User: The target is an RNase III domain-containing protein from Alternaria.

Target sequence: MNNVDSLIQGVEAITGIIFKNKLLCAESLQMKEPNCPLRVAGVIHFVNKNRDLELVGDAVINAVLVKMWYEARDHNGDRHSLEAWTQMRNDLTSNEKFAERGFSLQLDKLIIKNLGMRTPSKDMVANTFEAVVGAISIDAGENLFNAVRDALEHMGFFDHPLFAGTHNVQSITTRLATATF

Starting nanobody, numbered sequentially along the chain: EVQLVESGGGVVQPGGSLRLSCAASGFTVSSGPMYWYRQAAGIERELIASIFDDGETYYVDSVKGRFTISRDNSENTMYLQMNSLRAEDTGLYYCAKIPVPDDGSLHGIGDFDYWGQGTLVTVSS

Structure prediction before any mutation:
């Protein structure tokens, strides 16, 4: 019991990322109070709760998004404005938006939590969304930018009206270039 | 109805021993993982030891080698043998049955956490 291998496989399906360190993925899902040991690949481990990975994920999501905004160009070849950045950040990086994405992907069903709480709160789902991205970034090491961007794309994170009319699977930058701000 | 009742707490000098009991009703102690937690004043409950349905055990580092978790299916009781007690072992000790999703399902887990009322262990000279 306490075997979470199927939960880890669920996160890998949702994100399109295969974790090298499965314990990072397990930590990203850990919201049980009080904390308890987990069985991962047949071995019992005591992983931390996901708050530290949430912090990492919040920072990395913003870093990836702002870099993409900086590199994008509009239809005239001009840089997007700072107002466009503010709009994009507000539209994509609120806890409400993280929760919406998490529920739509059924991430809520993968959270390791107290089972008397049948449905996790919006805050729990939002925090877990960030923690999963945080785990991906730590697991990827020096390749974190590409790994996080690819995972966010796979999770439909960039599926937003500001990207309407763009379905370029090869470049997120092309999608930003066609968005109306 | 699931119930857990701890007993065996008391006052003991440093270096002493105590054996805690957790009498279970409403389920079989071997049917899933069971746990001992402790809570010192002003601190969150902390894991001490676990015993899994296959008999495998886990101990936090601070008690490893001093504490032994076990169960007796005929008495439907879990035990914690505490040896070489230290002042920092003082606290309220709880047994628990805490369901966690297992490798067979991503959905449908509805069991509640079950806790005993706790038994007090005081280690003082």
């Amino acid at each position: 019991m306490n075997n979470v291998d199927s939960l880890i496989q669920g996160v890998e399906a949702i994100t399109g990322i295969i974790f090298k360190n499965k314990l990072l993925c397990a930590e990203s899902l850990q919201m049980k109070e009080p904390n308890c040991p987990l069985r991962v690949a047949g071995v019992i481990h005591f992983v931390n709760k996901n708050r530290d990975l949430e912090l990492v994920g919040d920072a990395v999501i913003n870093a990836v998004l702002v870099k993409m905004w900086y590199e994008a160009r509009d239809h005239n070849g001009d840089r997007h404005s700072l107002e466009a950045w503010t709009q994009m950040r507000n539209d994509l990086t609120s806890n409400e938006k993280f929760a919406e994405r998490g529920f739509s992907l059924q991430l809520d069903k993968l959270i390791i939590k107290n089972l008397g709480m049948r449905t996790p709160s919006k805050d729990m789902v939002a925090n877990t969304f960030e923690a999963v991205v945080g785990a991906i970034s730590i697991d990827a090491g020096e390749n974190l930018f590409n790994a996080v961007r690819d995972a966010l794309e796979h999770m439909g994170f960039f599926d937003h009206p500001l990207f309407a009319g763009t379905h370029n699977v090869q470049s997120i930058t092309t999608r930003l270039a066609t968005a109306t701000f | 109805e699931v119930q857990l009742v701890e007993s065996g707490g008391g006052v003991v000098q440093p270096g002493g021993s105590l054996r805690l009991s957790c009498a279970a009703s409403g389920f079989t102690v071997s049917s899933g993982p069971m746990y001992w937690y402790r809570q010192a004043a002003g601190i969150e409950r902390e894991l001490i030891a676990s015993i899994f349905d296959d008999g495998e055990t886990y101990y936090v580092d601070s008690v490893k080698g001093r504490f032994t978790i076990s169960r007796d299916n005929s008495e439907n009781t879990m035990y914690l043998q505490m040896n070489s007690l230290r002042a920092e072992d003082t606290g309220l000790y709880y047994c628990a049955k805490i369901p966690v999703p297992d490798d067979g399902s991503l959905h449908g887990i509805g069991d509640f956490d079950y806790w005993g009322q706790g038994t007090l262990v005081t280690v003082s000279s």

Model: The structures and binding effects are computed rather than measured, so they may be mistaken.

User: In the binder's CDR3, Asp111 grazes target Leu115 and Gly116. What does aspartate 111 to phenylalanine do?

Model: The variant ranks lower than the starting design. It has no reliable predicted pose, so its contacts are unknown. A large aromatic ring may be hard to fit against this target loop.

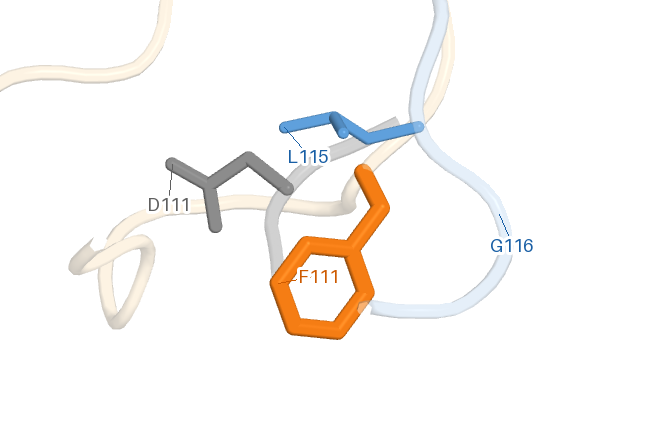
Aspartate 111 to phenylalanine, with the old side chain gray, the new one orange, and target Leu115 and Gly116 blue. Each close-up shows one of several predicted models, with close polar atoms joined by dashes; the text counts only contacts that most of the models share.

User: Pro33 in CDR1 lightly touches target Met1 and Asn2. How about proline 33 to methionine?

Model: That ranks far lower, and the binder's placement becomes uncertain. Proline restricts the backbone, so it may matter more for shaping CDR1 than for its own slight contacts.

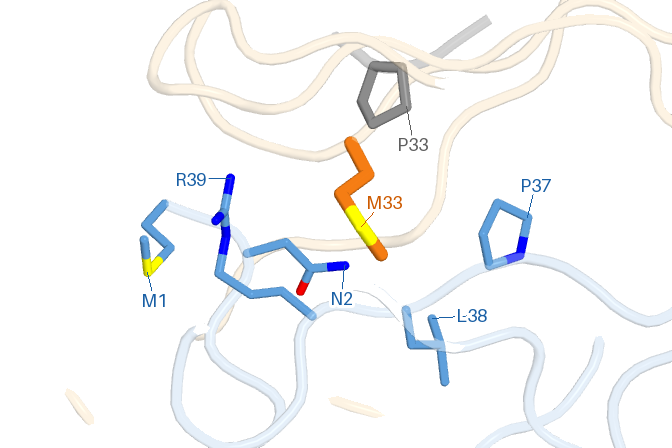
Proline 33 to methionine, with target Met1, Asn2, Pro37, Leu38 and Arg39.

User: What about aspartate 103 to glycine, where CDR3 brushes target Asn3 and Ser6?

Model: The ranking is about level, so the replacement is not kept. The backbone of Gly103 makes a hydrogen bond to Ser6, in a target helix. Glycine's extra flexibility may offset what that bond offers.

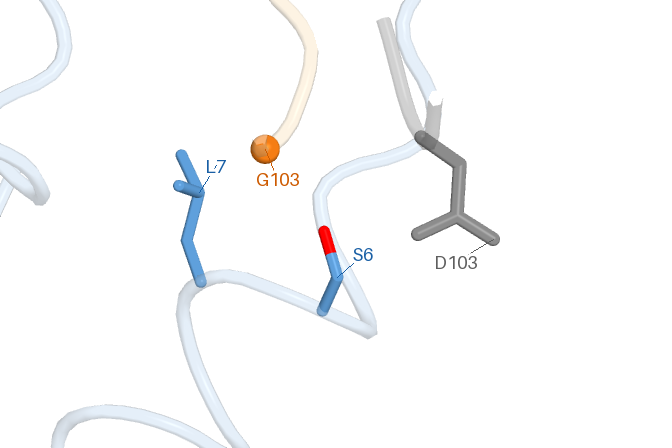
Aspartate 103 to glycine near target Ser6 and Leu7, with the old binder laid onto the new pose.

User: His107 in CDR3 has no consistent contact with the target. How does histidine 107 to tryptophan fare?

Model: It ranks about the same, and histidine stays. Trp107 rests against target Leu115, as the binder's Asp111 now does too. A broad ring suits leucine chemically, but the contacts don't explain why the added packing brings no gain.

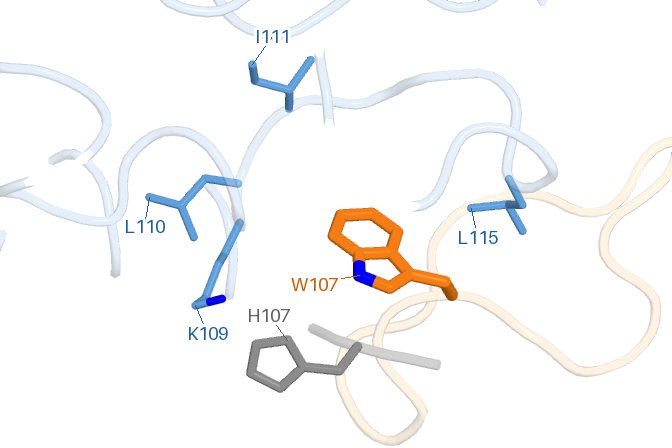
Histidine 107 to tryptophan, with target Lys109, Leu110, Ile111 and Leu115 and the old binder overlaid on the new pose.

User: And isoleucine 109 to arginine? That CDR3 residue only skims target Leu115.

Model: The rank is essentially unchanged, so isoleucine remains. Arg109 skims the same leucine. With so little contact, the position probably leaves a charged side chain free to stay in water.

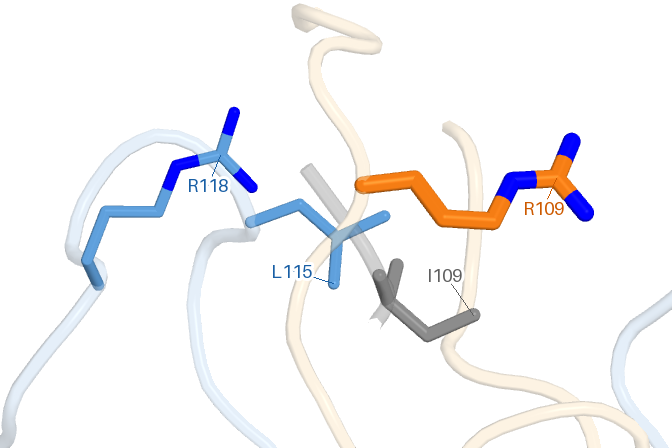
Isoleucine 109 to arginine, with target Leu115 and Arg118.

User: Leu106 in CDR3 lies against Leu7 of a target helix. What happens with leucine 106 to threonine?

Model: This also ranks about level and is set aside. Thr106 makes no lasting contact, while the binder's Asp102 now meets target Asn3. Either that compensates, or the pairing of the two leucines contributes little.

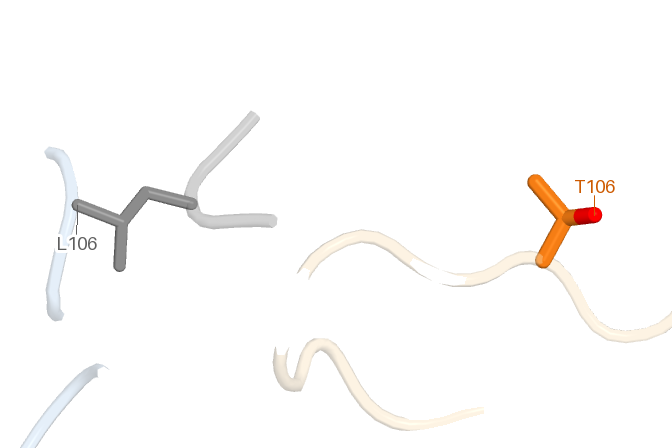
Leucine 106 to threonine, with the old binder laid onto the new pose and no target residue close enough to draw.

User: Back at Pro33, with its faint contact to target Met1 and Asn2, what does proline 33 to alanine do?

Model: It ranks far lower, with no dependable pose. Since both a long side chain and a short one fare badly, size alone is an unlikely cause. The shared loss is proline's ring, which probably holds CDR1 in shape.

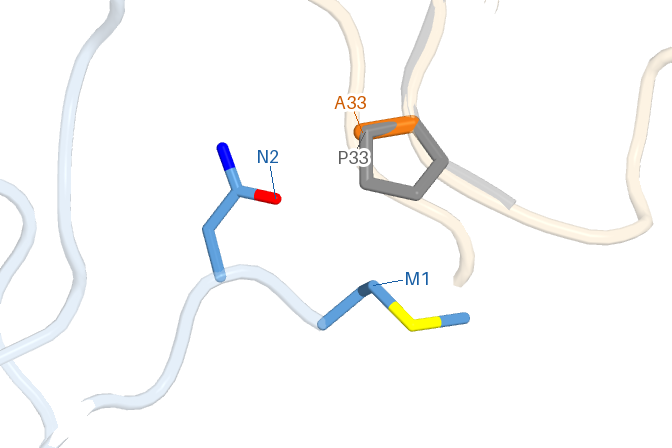
Proline 33 to alanine beside target Met1 and Asn2, with the variant laid onto the earlier pose.

User: Gly110 in CDR3 just reaches target Leu115. What about glycine 110 to tryptophan?

Model: The variant ranks much lower and cannot be placed with confidence. Tryptophan may crowd the neighboring target loop, or CDR3 may need a backbone turn that only glycine makes easily.

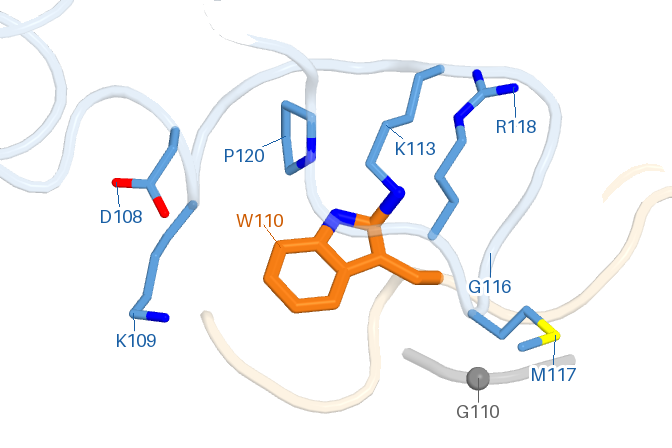
Glycine 110 to tryptophan, with target residues including Lys113, Gly116, Met117 and Arg118.

User: How does aspartate 103 to histidine go, at the binder position that brushes target Asn3 and Ser6?

Model: It ranks far lower, and no trustworthy pose emerges. Glycine is tolerated here, so losing the negative charge is probably not the problem. Histidine's bulkier ring may fit poorly near the start of the target chain.

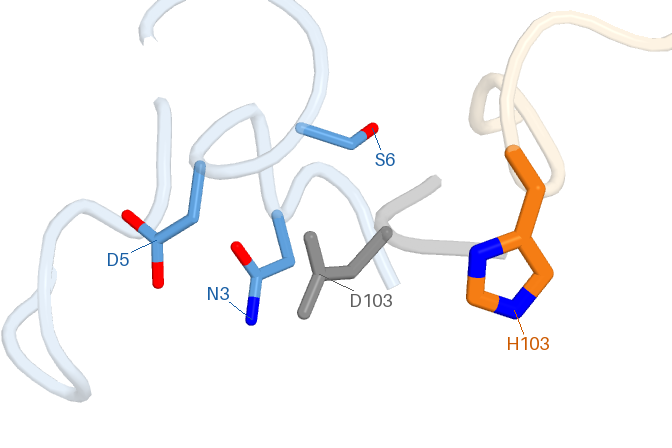
Aspartate 103 to histidine, placed on the earlier pose with target Asn3, Asp5 and Ser6.

User: Pro99 in CDR3 sits against target Leu115. What comes of proline 99 to glutamate?

Model: This ranks higher than the start and becomes the best design so far. Glu99 only grazes target Asn2 and Leu115, but its neighbor Val100 gains a backbone hydrogen bond to that asparagine. Removing proline may let the loop adjust, so the benefit could come from the backbone more than the charge.

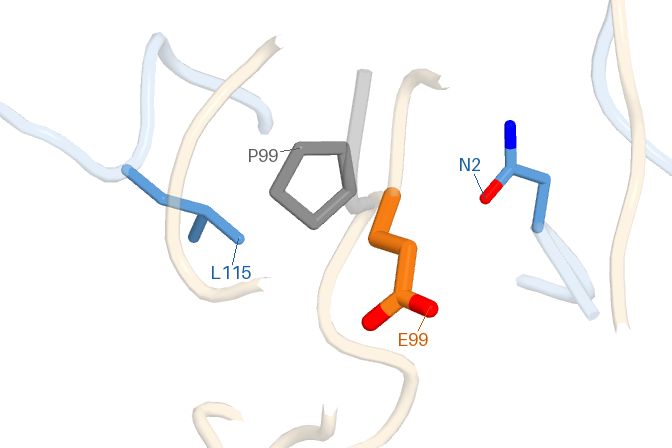
Proline 99 to glutamate, with target Asn2 and Leu115.

User: With Glu99 carried forward, Phe112 in CDR3 leans on target Gly116. What about phenylalanine 112 to isoleucine?

Model: That ranks far lower than the best design so far, leaving the pose unresolved. A flat ring can lie against the exposed backbone of a glycine, which branched isoleucine may do poorly. The ring might also support CDR3 itself.

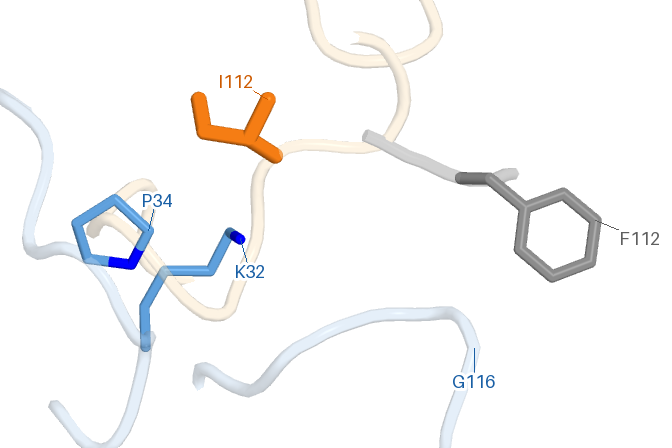
Phenylalanine 112 to isoleucine, overlaid on the earlier pose with target Lys32, Pro34 and Gly116.

User: Ser31 in CDR1 makes no stable target contact. How does serine 31 to aspartate compare?

Model: It ranks higher, so Asp31 joins Glu99 in the best design so far. Asp31 has no stable contact either, but the interface changes elsewhere. In the framework, Glu44 gains a salt bridge with target Arg51, Arg45 meets target Pro34, and Leu47 makes a backbone hydrogen bond to target Asn35.

Meanwhile the binder's Tyr35 leaves target Cys36, Asp54 loses its salt bridge with target Arg39, and Glu56 comes off target Ile44. The effect seems indirect, and these exchanges don't clearly explain it.

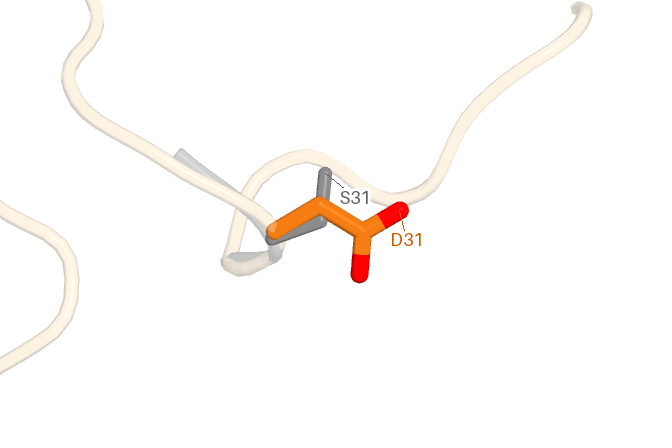
Serine 31 to aspartate, with the old binder overlaid on the new pose and no target residue near enough to show.

User: Tyr58 in CDR2 now hydrogen bonds to target Arg39 and rests on target Ile44 and Phe46. What does tyrosine 58 to arginine do?

Model: The result ranks far lower, without a reliable pose. The replacement removes an aromatic ring from a hydrophobic patch and puts a positive charge near the target's arginine. Both are likely to be unfavorable.

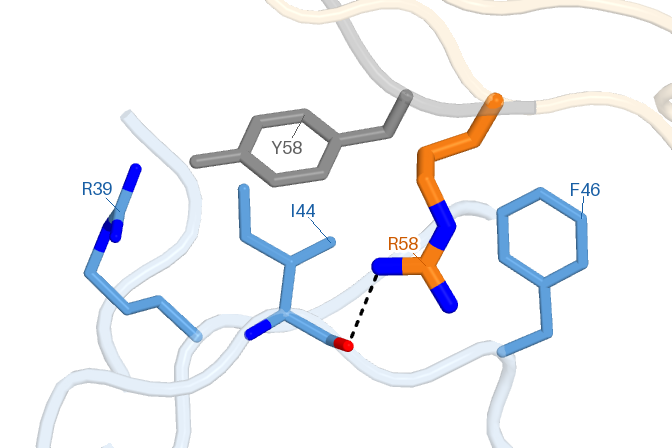
Tyrosine 58 to arginine, with target Arg39, Ile44 and Phe46.

User: And valine 100 to tyrosine, where CDR3 nestles against target Asn2 and Cys36?

Model: This variant ranks much lower. Tyr100 contacts target Asn2 and Leu38, and the binder shifts. Its Glu56 regains target Ile44, but Leu47 loses both its backbone hydrogen bond to target Asn35 and its contact with target Cys36. The binder's Tyr58 also loses its hydrogen bond to target Arg39. The larger side chain probably fits only by displacing the rest of the interface.

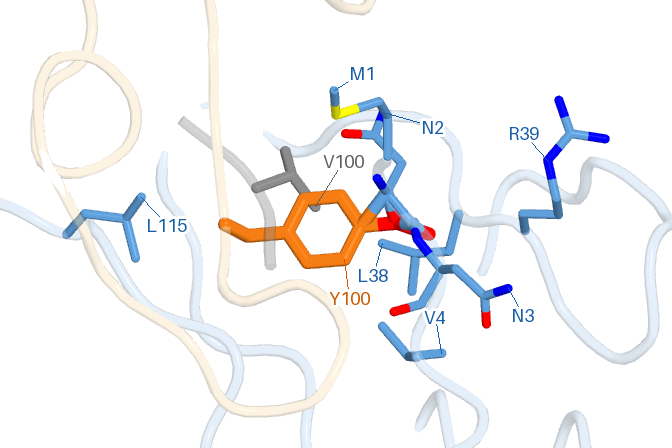
Valine 100 to tyrosine, with target residues including Asn2, Leu38 and Arg39.

User: Ile98 in CDR3 has a glancing contact with target Lys32. What about isoleucine 98 to phenylalanine?

Model: The variant ranks higher and becomes the best design so far, retaining Asp31 and Glu99. Phe98 packs against target Lys32 and Cys36. In CDR2, Asp54 recovers its salt bridge with target Arg39, Glu56 meets target Ile44, and Tyr58 meets target Pro37. The framework contacts gained with Asp31 disappear.

The ring probably fills space that isoleucine leaves open, lying along the lysine's hydrocarbon stem and the cysteine. That may also seat CDR2 better.

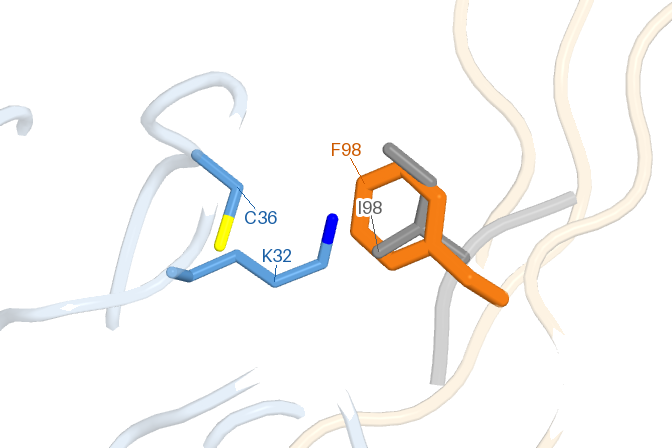
Isoleucine 98 to phenylalanine, with target Lys32 and Cys36.

User: Asp54 in CDR2 has that salt bridge with target Arg39. How does aspartate 54 to tyrosine fare?

Model: It ranks far lower, and its placement is uncertain. Tyrosine cannot supply the negative charge that complements arginine. Since an earlier variant ranks higher despite losing this bridge, the added bulk may matter as well.

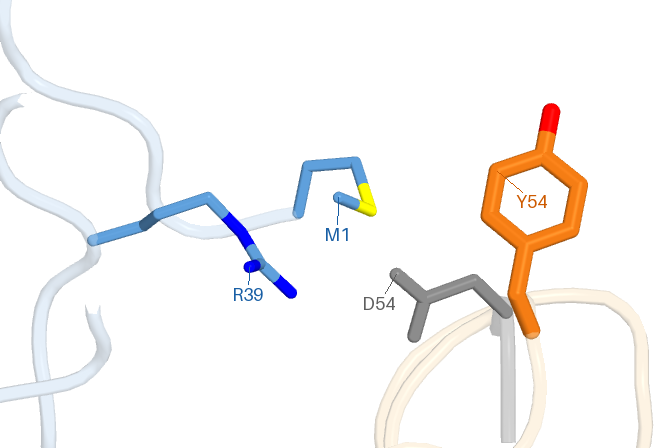
Aspartate 54 to tyrosine, laid onto the earlier pose with target Met1 and Arg39.

User: Phe52 in CDR2 presses against target Met1, Asn2 and Ile44. What happens with phenylalanine 52 to methionine?

Model: It ranks much lower, with no dependable pose. Methionine is hydrophobic too, but its flexible chain probably cannot replace a rigid ring spanning the target's first residues and the strand that carries Ile44.

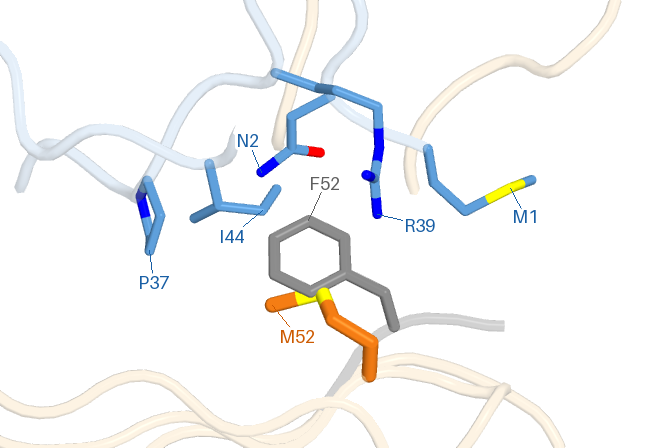
Phenylalanine 52 to methionine, with target Met1, Asn2, Pro37, Arg39 and Ile44.

User: Which design is best overall?

Model: It combines serine 31 to aspartate, isoleucine 98 to phenylalanine and proline 99 to glutamate. It ranks far higher than the start, and its interface is predicted with confidence.

Final sequence: EVQLVESGGGVVQPGGSLRLSCAASGFTVSDGPMYWYRQAAGIERELIASIFDDGETYYVDSVKGRFTISRDNSENTMYLQMNSLRAEDTGLYYCAKFEVPDDGSLHGIGDFDYWGQGTLVTVSS

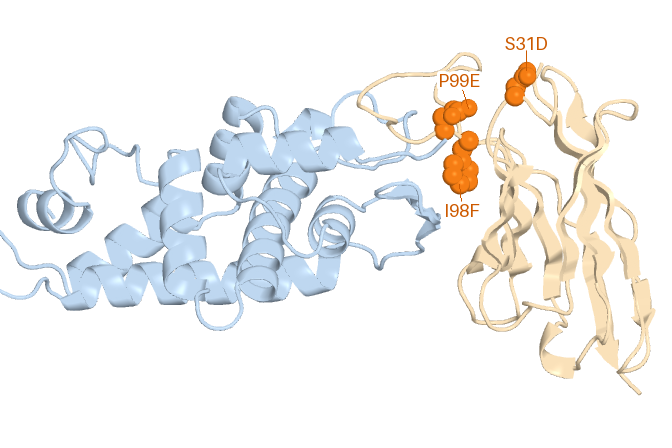
The whole final complex, with the target pale blue, the binder pale orange and the side chains that differ from the start as orange spheres.

User: What does this target want from a binder?

Model: The predictions favor aromatic side chains at particular binder positions: Phe52 against target Met1, Asn2 and Ile44, Tyr58 over target Pro37, Ile44 and Phe46, and Phe98 against target Lys32 and Cys36. Acidic residues complement the nearby positive charges, with Asp54 and Glu56 pairing with target Arg39, and Asp113 with target Lys32. The binder's Tyr35, Tyr37, Leu47 and Trp115 cover the target loop around Pro34 and Pro37. For those four, and for Glu56 and Asp113, the evidence is modelled contacts alone, since no variant replaces them.

Loop shape appears to matter too. In the binder, the predictions favor keeping Pro33, Gly110, Asp111, Phe112 and a compact Val100 beside target Asn2. They prefer glutamate to proline at 99 and aspartate to serine at 31, probably for indirect reasons. Binder positions 106, 107 and 109 tolerate the replacements tried without benefiting.

The changes to avoid are removing the rings at binder positions 33, 52, 58 and 112, placing a positive charge near target Arg39, and adding bulk at binder positions 54, 100, 103, 110 and 111. Of the new aromatic side chains, the predictions favor only the one at 98, where there appears to be room for it.